The target is a UTRA domain-containing protein from Actinomadura.

Target sequence: MTPKTELKQVEEIDPPDEVATRLDLPEGEKTLIRKRHMFADERPVQLAASYISMSIAGGVDIAFPDTGPTGLYERLAERGHRVVRFTEEIESRRPTDEEADFLRISSAQHVLEVVRLAYDRVGRPIEAVVNVFPSQLWKLTYEWAAEE

Starting nanobody, numbered sequentially along the chain: QVQLQESGGGLVMTGGSLRLSCAVSGRISDLLAVAWFRQAPGKEREFVSGMLLGLSRTYSADSVKDRFTISRDKTKNTVYLQMNSLKPEDTAVYYCAARELSEDRNIYDAKDYDYWGQGTQVTVSS

Here is the predicted structure of the unmutated complex.
Amino acid sequence: MTPKTELKQVEEIDPPDEVATRLDLPEGEKTLIRKRHMFADERPVQLAASYISMSIAGGVDIAFPDTGPTGLYERLAERGHRVVRFTEEIESRRPTDEEADFLRISSAQHVLEVVRLAYDRVGRPIEAVVNVFPSQLWKLTYEWAAEE
Amino acid sequence: QVQLQESGGGLVMTGGSLRLSCAVSGRISDLLAVAWFRQAPGKEREFVSGMLLGLSRTYSADSVKDRFTISRDKTKNTVYLQMNSLKPEDTAVYYCAARELSEDRNIYDAKDYDYWGQGTQVTVSS
């Protein structure tokens, strides 16, 4: 299996309303979007869009090498925005036209949308990542210890 | 599919100023960044200053960050390098370069830039 990622967008944008709500943004606040298309063995397998408030991302230089997700969180922590908690919301839905075209699926097939929120110590949302997977190619697995 | 044309080079005395221009044409929406590099005789091409087009963010080499300013006129699709307080060691051929969106984002390395202009000579005399 040969993974490949295409970076499609790095931009300051007005976020989608749902993203603005999830990030608890002040009205009119813009976000940094980093959008990627991902392949395995030249097969499209995932879209991802990362959103960070420009008030937070303004202090993080995304132009440096090694700015992938792990590197990004280290840079955020250096600026006082240490992520300590994640949530994920998973939804099965029909794809958008863009998603269906990239993933080479019909509009009648479903995608899994996994929205991951990263939070700091005081509960402020730092980043929202919207991941979209073709349902037929992906399995989500969770494991955790039973308390007590 | 992206073309770059530099202008504004020339001869200037130490302490003087020059403004370089880079006219950008073609598929500008495919670009991550436009940057200036320079090459002095017998030396490797080195990064000077750059701009992330989608973020309106700039980044500069430490040796020039207090003296050189990069800016953009979106209506003319032109990127400028304002060079102030010039020193003899700034003498070089200055190149405008542009790079497409990609994951391997060493924006300081000339090898990661896809499009190059012809270069413009800047000579700073004592």

Every structure and binding outcome here is a computer prediction, and none comes from an experiment.

Q: In CDR2, the binder's L55 rests against target E11, E12 and L32. What does L55W do?

A: The modelled interaction gets much weaker, and the starting design remains the baseline, meaning the best design so far. The model finds no reliable placement for the variant. Tryptophan's large, rigid ring is probably too bulky for this spot.

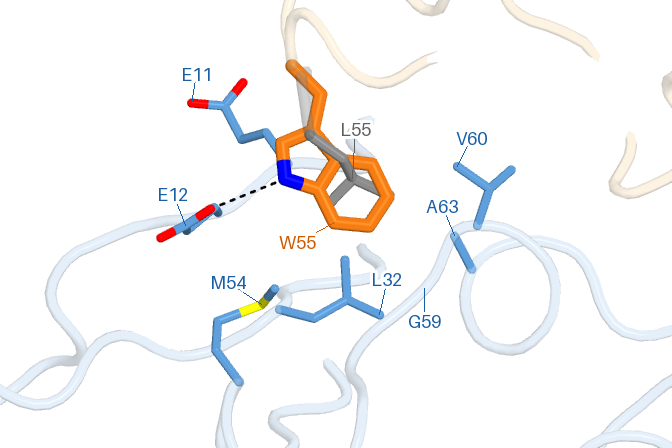
L55W near target E11, E12 and L32, with the old side chain gray, the new one orange and the target blue, as in all the close-ups. These views use one predicted model apiece and draw its polar contacts as dashes; the description keeps to bonds found in a majority of the models.

Q: Binder S56 in CDR2 and I107 in CDR3 make no lasting target contact, and S102 in CDR3 only grazes target L7. How does S56N/S102A/I107P fare?

A: It is a better predicted binder and becomes the baseline. P107 now lies against target F64, as does the binder's unchanged Y59, while N56 and A102 add no contacts. Proline may stiffen CDR3 and give the aromatic ring a nonpolar partner, though the trial cannot separate the three replacements.

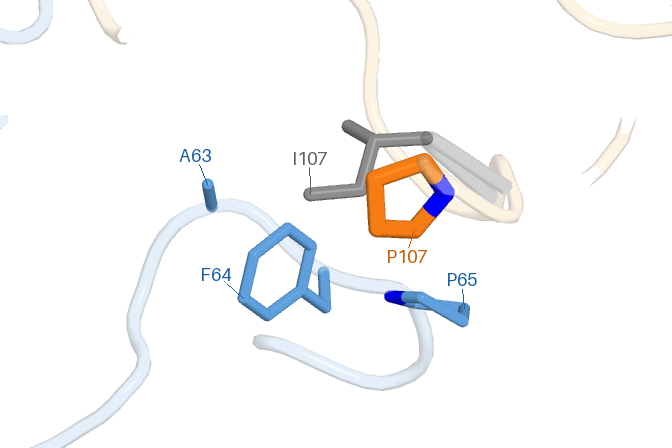
I107P beside target A63, F64 and P65.

Q: In CDR2, G54 forms a backbone-to-backbone hydrogen bond with target E12, and R57 bonds to the backbone of target G58. In CDR3, L101 lies along target strand residues L7 to V10. What follows from G54D/R57Y/L101K?

A: The variant ranks far lower and is dropped. It has no dependable pose. Aspartate could crowd the backbone bond and repel E12, tyrosine may not replace arginine's bond, and lysine brings a positive charge near target K8. Any of these might be responsible.

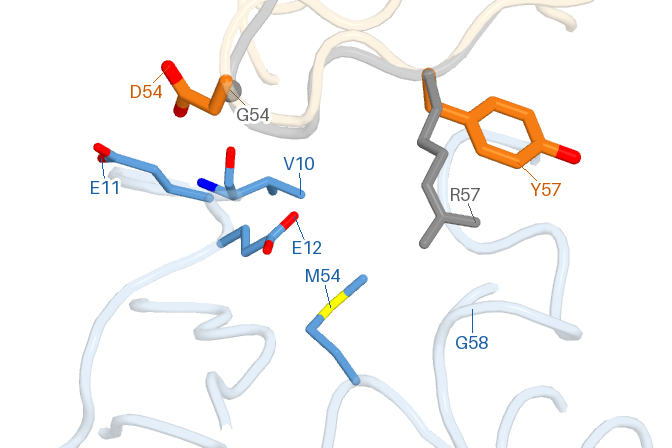
R57Y and G54D with target V10, E11, E12 and G58.

Q: The binder's L32, in CDR1, touches target V10, L101 covers target L7 to V10, and N106 in CDR3 has no regular partner. What about L32S/L101D/N106P?

A: By the model, this design is much less likely to bind, so the baseline stays. No convincing complex emerges. Making both leucines polar plausibly strips the nonpolar cover from V10, and the proline could also distort the loop.

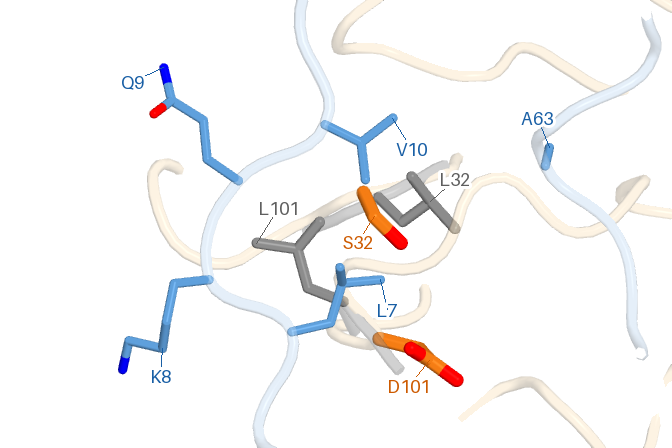
L101D and L32S along target L7, K8, Q9 and V10.

Q: In the baseline, L55 contacts target E12, L32 and M54, Y59 in CDR2 meets target F64, and N106 has no stable contact. How does L55I/Y59F/N106V compare?

A: It is expected to be a weaker binder and is not kept. The pose shifts: I55 touches target E11, F59 leaves F64, and V106 brushes V60 and F64. Binder D104 gains a salt bridge to target R34, but the L101–V10, E103–L7 and P107–F64 contacts between binder and target disappear. The new ion pair apparently does not make up for the lost packing.

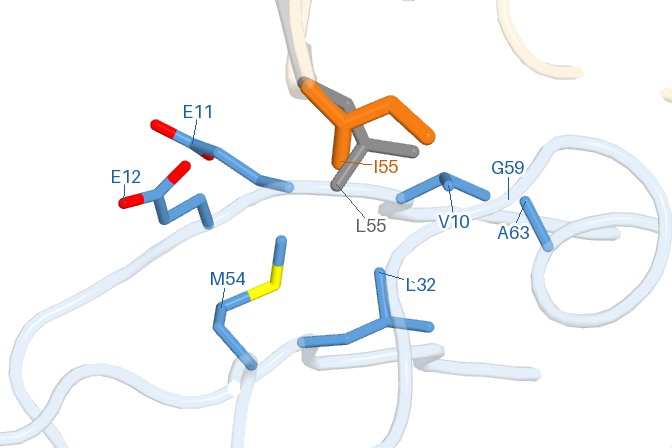
L55I among target E11, E12, L32 and M54.

Q: E103 in CDR3 leans on target L7 and forms a salt bridge with target R36. What happens with E103S alone?

A: The modelled interaction gets far weaker, and the replacement is discarded. The model cannot settle on a pose. Serine removes both the charge and most of the side chain's carbon surface. It may be too small and polar to cover L7, so the lost salt bridge need not be the cause.

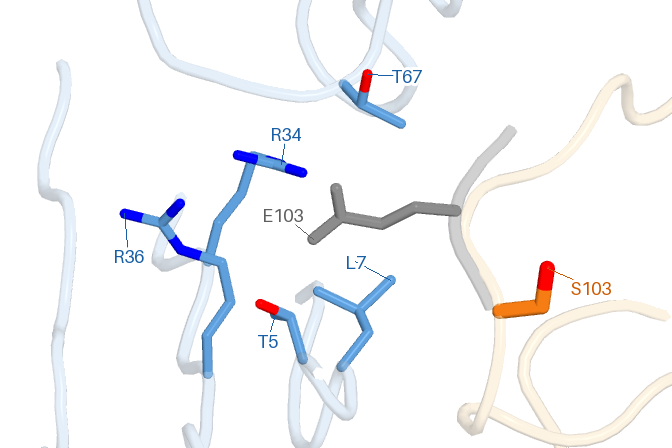
E103S near target T5, L7 and R36.

Q: L55 still sits against target E12, L32 and M54. What is the effect of L55V?

A: The modelled interaction gets stronger, and V55 enters the baseline. Valine touches target E11 and E12 and no longer reaches L32 or M54. A compact side chain may let CDR2 sit more comfortably against the strand, which would also fit the tryptophan result.

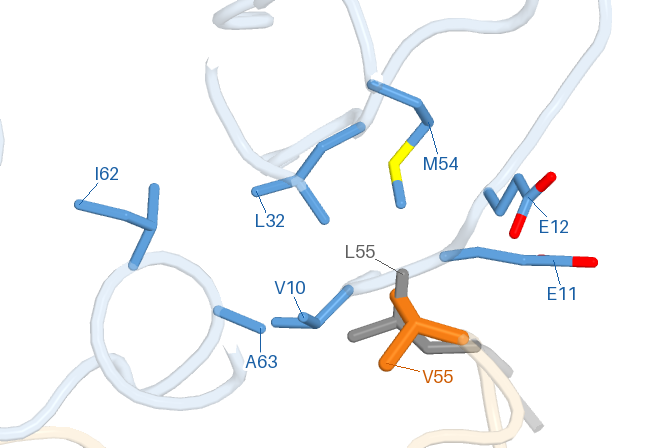
L55V among target E11, E12, L32 and M54.

Q: In CDR3, R99 just reaches target P65, E100 has no consistent partner, and R105 grazes target D66. Where does R99L/E100R/R105V land?

A: It ranks higher, and all three replacements are carried forward. V105 sits on target P65, while L99 and R100 make no lasting contact. Binder P107 also gains P65, Y108 gains F64, and E103 gains T5. A closer nonpolar fit around the target's F64–P65 loop is a likely reason, although no single replacement can be credited.

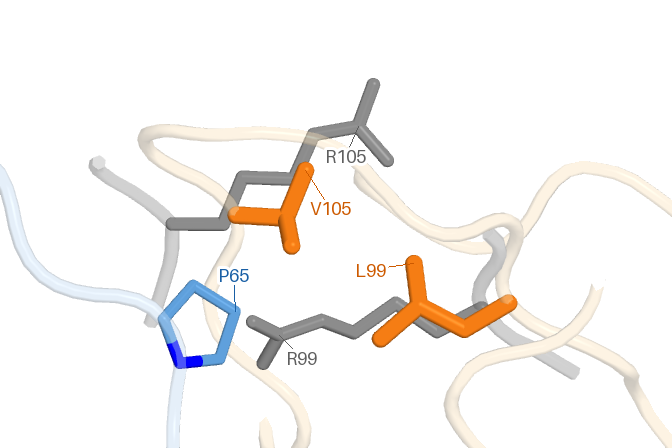
R105V and R99L beside target P65.

Q: Binder V55 now touches target E11, E12 and A63, while in CDR3, D104 touches target T67 and V105 touches P65. What comes of V55K/D104H/V105Y?

A: This is a much poorer predicted binder, and the baseline holds. No trustworthy pose is found. Lysine might seem a match for two glutamates, but all three new side chains are larger, and crowding at 55 or 105 could outweigh any attraction.

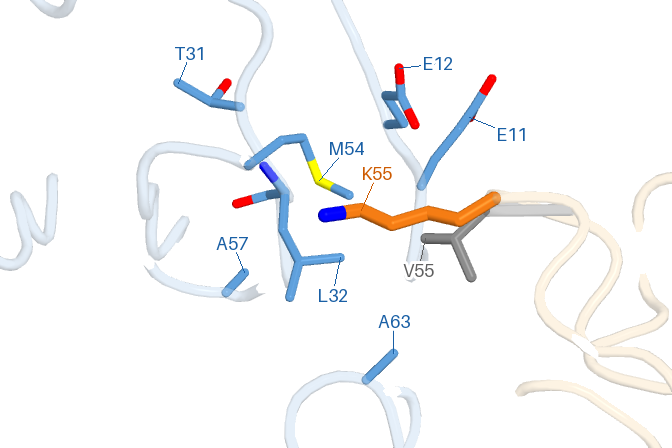
V55K near target E11, E12 and A63.

Q: D30 in CDR1 makes no regular target contact, A102 lightly touches target L7 and P65, and P107 lies on target F64 and P65. How does D30S/A102P/P107I do?

A: The design ranks far lower and is set aside, with no reliable placement on the target. The loop may now depend on proline at 107, or a proline at 102 may force an unsuitable backbone shape next to L101. The two possibilities cannot be told apart here.

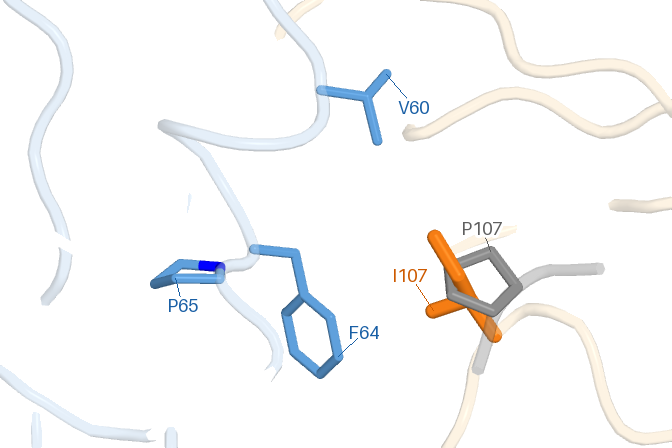
P107I with target V60, F64 and P65.

Q: G54 holds the backbone bond to target E12, P107 meets target F64 and P65, and Y108 in CDR3 also meets F64. What does G54D/P107S/Y108V do?

A: The variant is expected to be a far weaker binder, so it is not adopted. Its pose is too uncertain to read contacts from. Aspartate again puts negative charge near E12, while serine and valine probably offer F64 less surface than proline and tyrosine did.

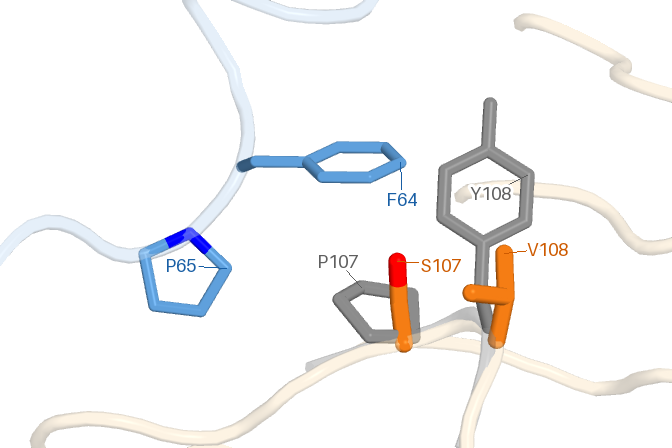
P107S and Y108V beside target F64 and P65.

Q: R57 bonds to the target's G58 backbone and touches V60, and Y59 contacts target V60 and F64. E103 lies against target T5, L7 and R36, pairing with R36 but sitting near the like-charged D66. What about R57M/Y59F/E103F?

A: The modelled interaction gets weaker, and the baseline is unchanged. M57 touches target G58, G59 and V60 without the hydrogen bond, F59 keeps tyrosine's partners, and F103 retains only T5. Binder V55 also loses A63, and D104 loses T67. The missing bond or a poorly fitting ring at 103 could account for the decline.

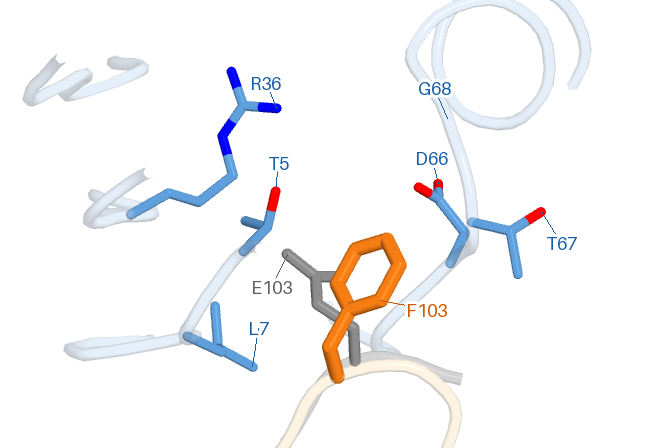
E103F near target T5, L7, R36 and D66.

Q: L101 spans target L7 to V10, D104 touches target T67, and V105 rests on target P65. How does L101E/D104E/V105T fare?

A: The model makes it much less likely to bind, and it is dropped. No credible pose appears. Two nonpolar contacts become charged or polar, which probably suits L7, V10 and P65 poorly. Every charged residue tried at 101 has accompanied a steep fall, though always alongside other replacements.

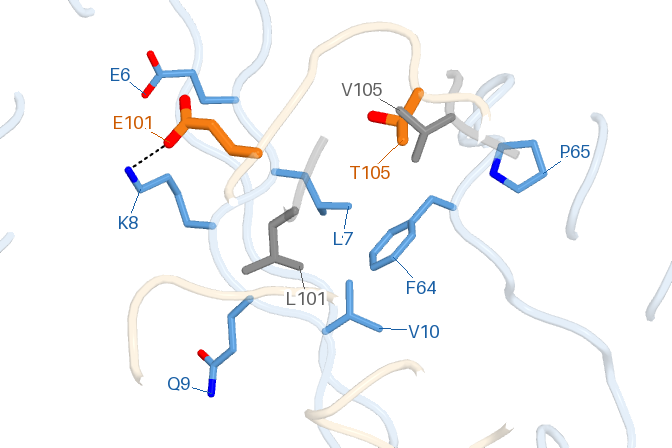
L101E and V105T with target L7 to V10 and P65.

Q: Again L101 covers target L7 to V10, with E103 against target T5, L7 and R36, and D104 against T67. What is the result of L101S/E103I/D104T?

A: It is a far poorer predicted binder and is not retained. The binder shifts: S101 hydrogen-bonds to target E6 and touches K8, I103 meets target K4 to E6, and T104 has no steady partner. Binder A102 gains a backbone bond to L7. Binder L32 trades V10 and P65 for L7 and Q9, and L52 in CDR2 loses A63. The new hydrogen bonds seem a poor exchange for the original nonpolar fit.

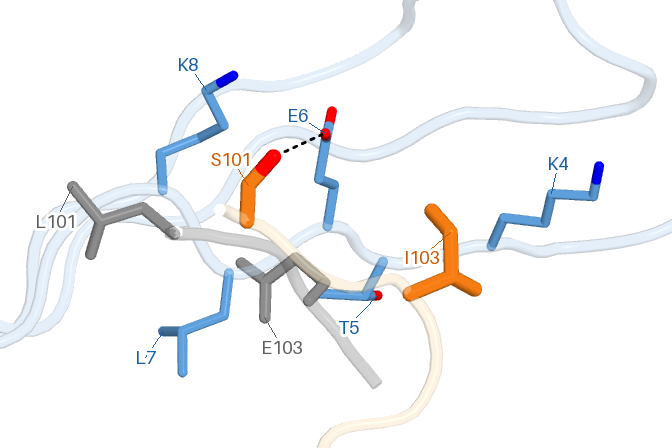
E103I and L101S along target K4 to K8.

Q: R57 contacts target G58 and V60, Y59 contacts V60 and F64, and E103 contacts T5, L7 and R36. How does R57Y/Y59R/E103T compare?

A: It ranks much lower, leaving the baseline in place. Y57 touches target G59 and F64 and hydrogen-bonds to D61, R59 forms a salt bridge with D61, and T103 only skims T5 and L7. Binder V55 swaps A63 for V10, L52 loses V60, and V105 loses P65. Here too, added polar bonds appear not to compensate for lost packing.

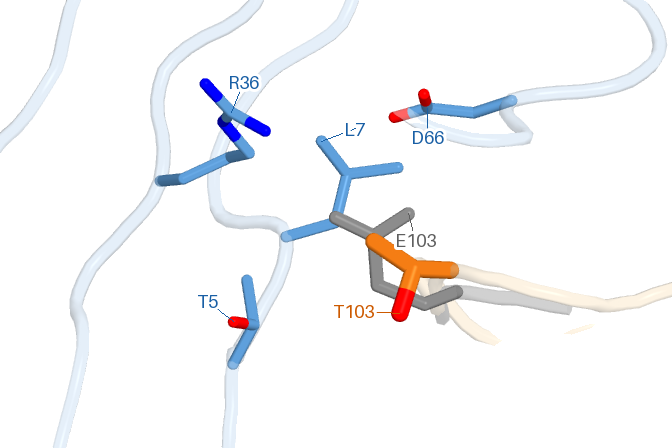
E103T near target T5, L7, R36 and D66.

Q: E103 packs against target T5 and L7 and bridges to R36, with D66 close by. What does E103V do by itself?

A: The variant ranks about the same, and the baseline keeps E103. Valine preserves the T5 and L7 contacts without the salt bridge, so that bridge looks dispensable in this design. Packing may be what valine supplies and serine lacked, and relief of repulsion from D66 may offset the loss. Serine was tried on an earlier baseline, however.

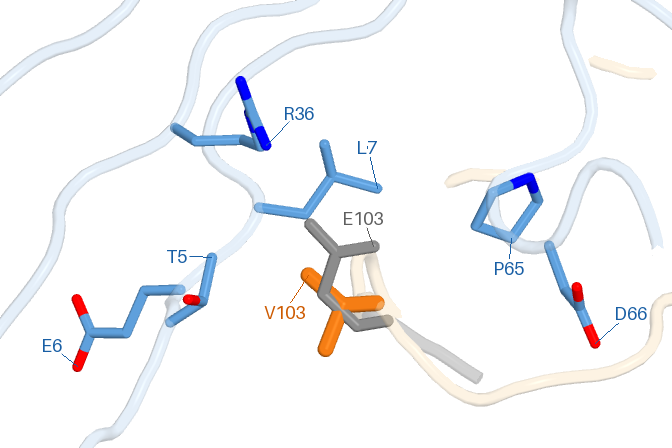
E103V near target T5, L7, R36 and D66.

Q: D104 rests against target T67. What happens with D104G?

A: The modelled interaction is essentially unchanged, and D104 stays. Glycine only brushes target P65 and D66, which suggests that the aspartate's contact with T67 contributes little.

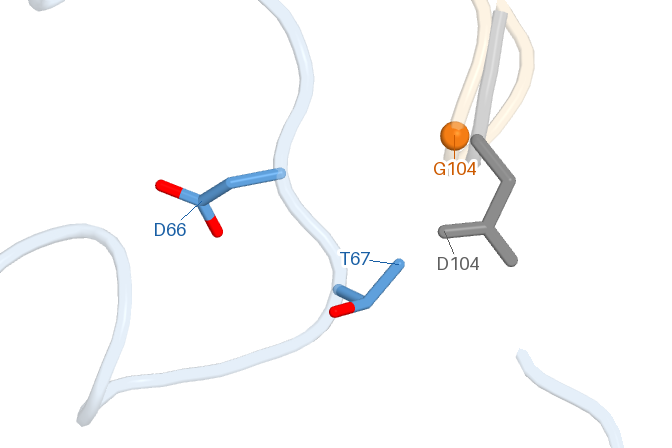
D104G beside target D66 and T67.

The best design overall carries L55V/S56N/R99L/E100R/S102A/R105V/I107P. It ranks far higher than the start, and its interface is predicted with confidence.

Final sequence: QVQLQESGGGLVMTGGSLRLSCAVSGRISDLLAVAWFRQAPGKEREFVSGMLLGVNRTYSADSVKDRFTISRDKTKNTVYLQMNSLKPEDTAVYYCAALRLAEDVNPYDAKDYDYWGQGTQVTVSS

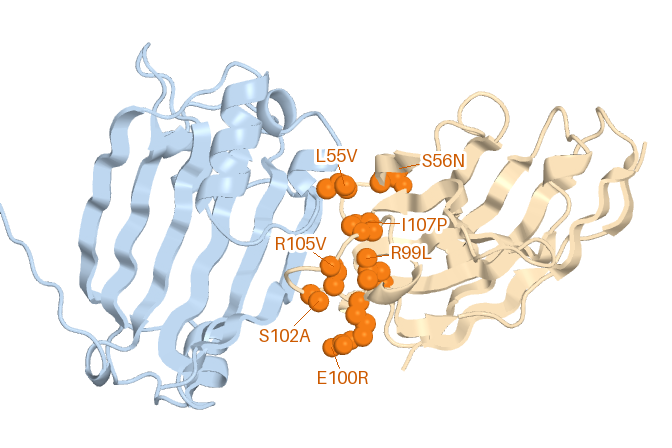
The whole final complex, with the target pale blue, the binder pale orange and the side chains that differ from the start as orange spheres.

The predictions favor a binder that covers two largely nonpolar areas of this target. On the strand, binder L101 lies along L7 to V10, with binder L32 helping to cover V10. Across target V60, A63, F64 and P65, the contacts come from binder L52, Y59, V105, P107 and Y108, a mix of compact nonpolar residues and aromatic rings. CDR2 adds backbone bonds from G54 to target E12 and from R57 to target G58. Most of these preferences are inferred from contacts and grouped replacements.

Single replacements give firmer guidance. The model prefers a small nonpolar valine at 55, accepts glutamate or valine against target T5 and L7 at 103, and tolerates losing the side chain at 104. It disfavors tryptophan at 55 and serine at 103. With less certainty, the predictions argue against charged or polar residues at 101, aspartate at 54, giving up proline at 107, and gaining salt bridges or hydrogen bonds at the expense of nonpolar packing.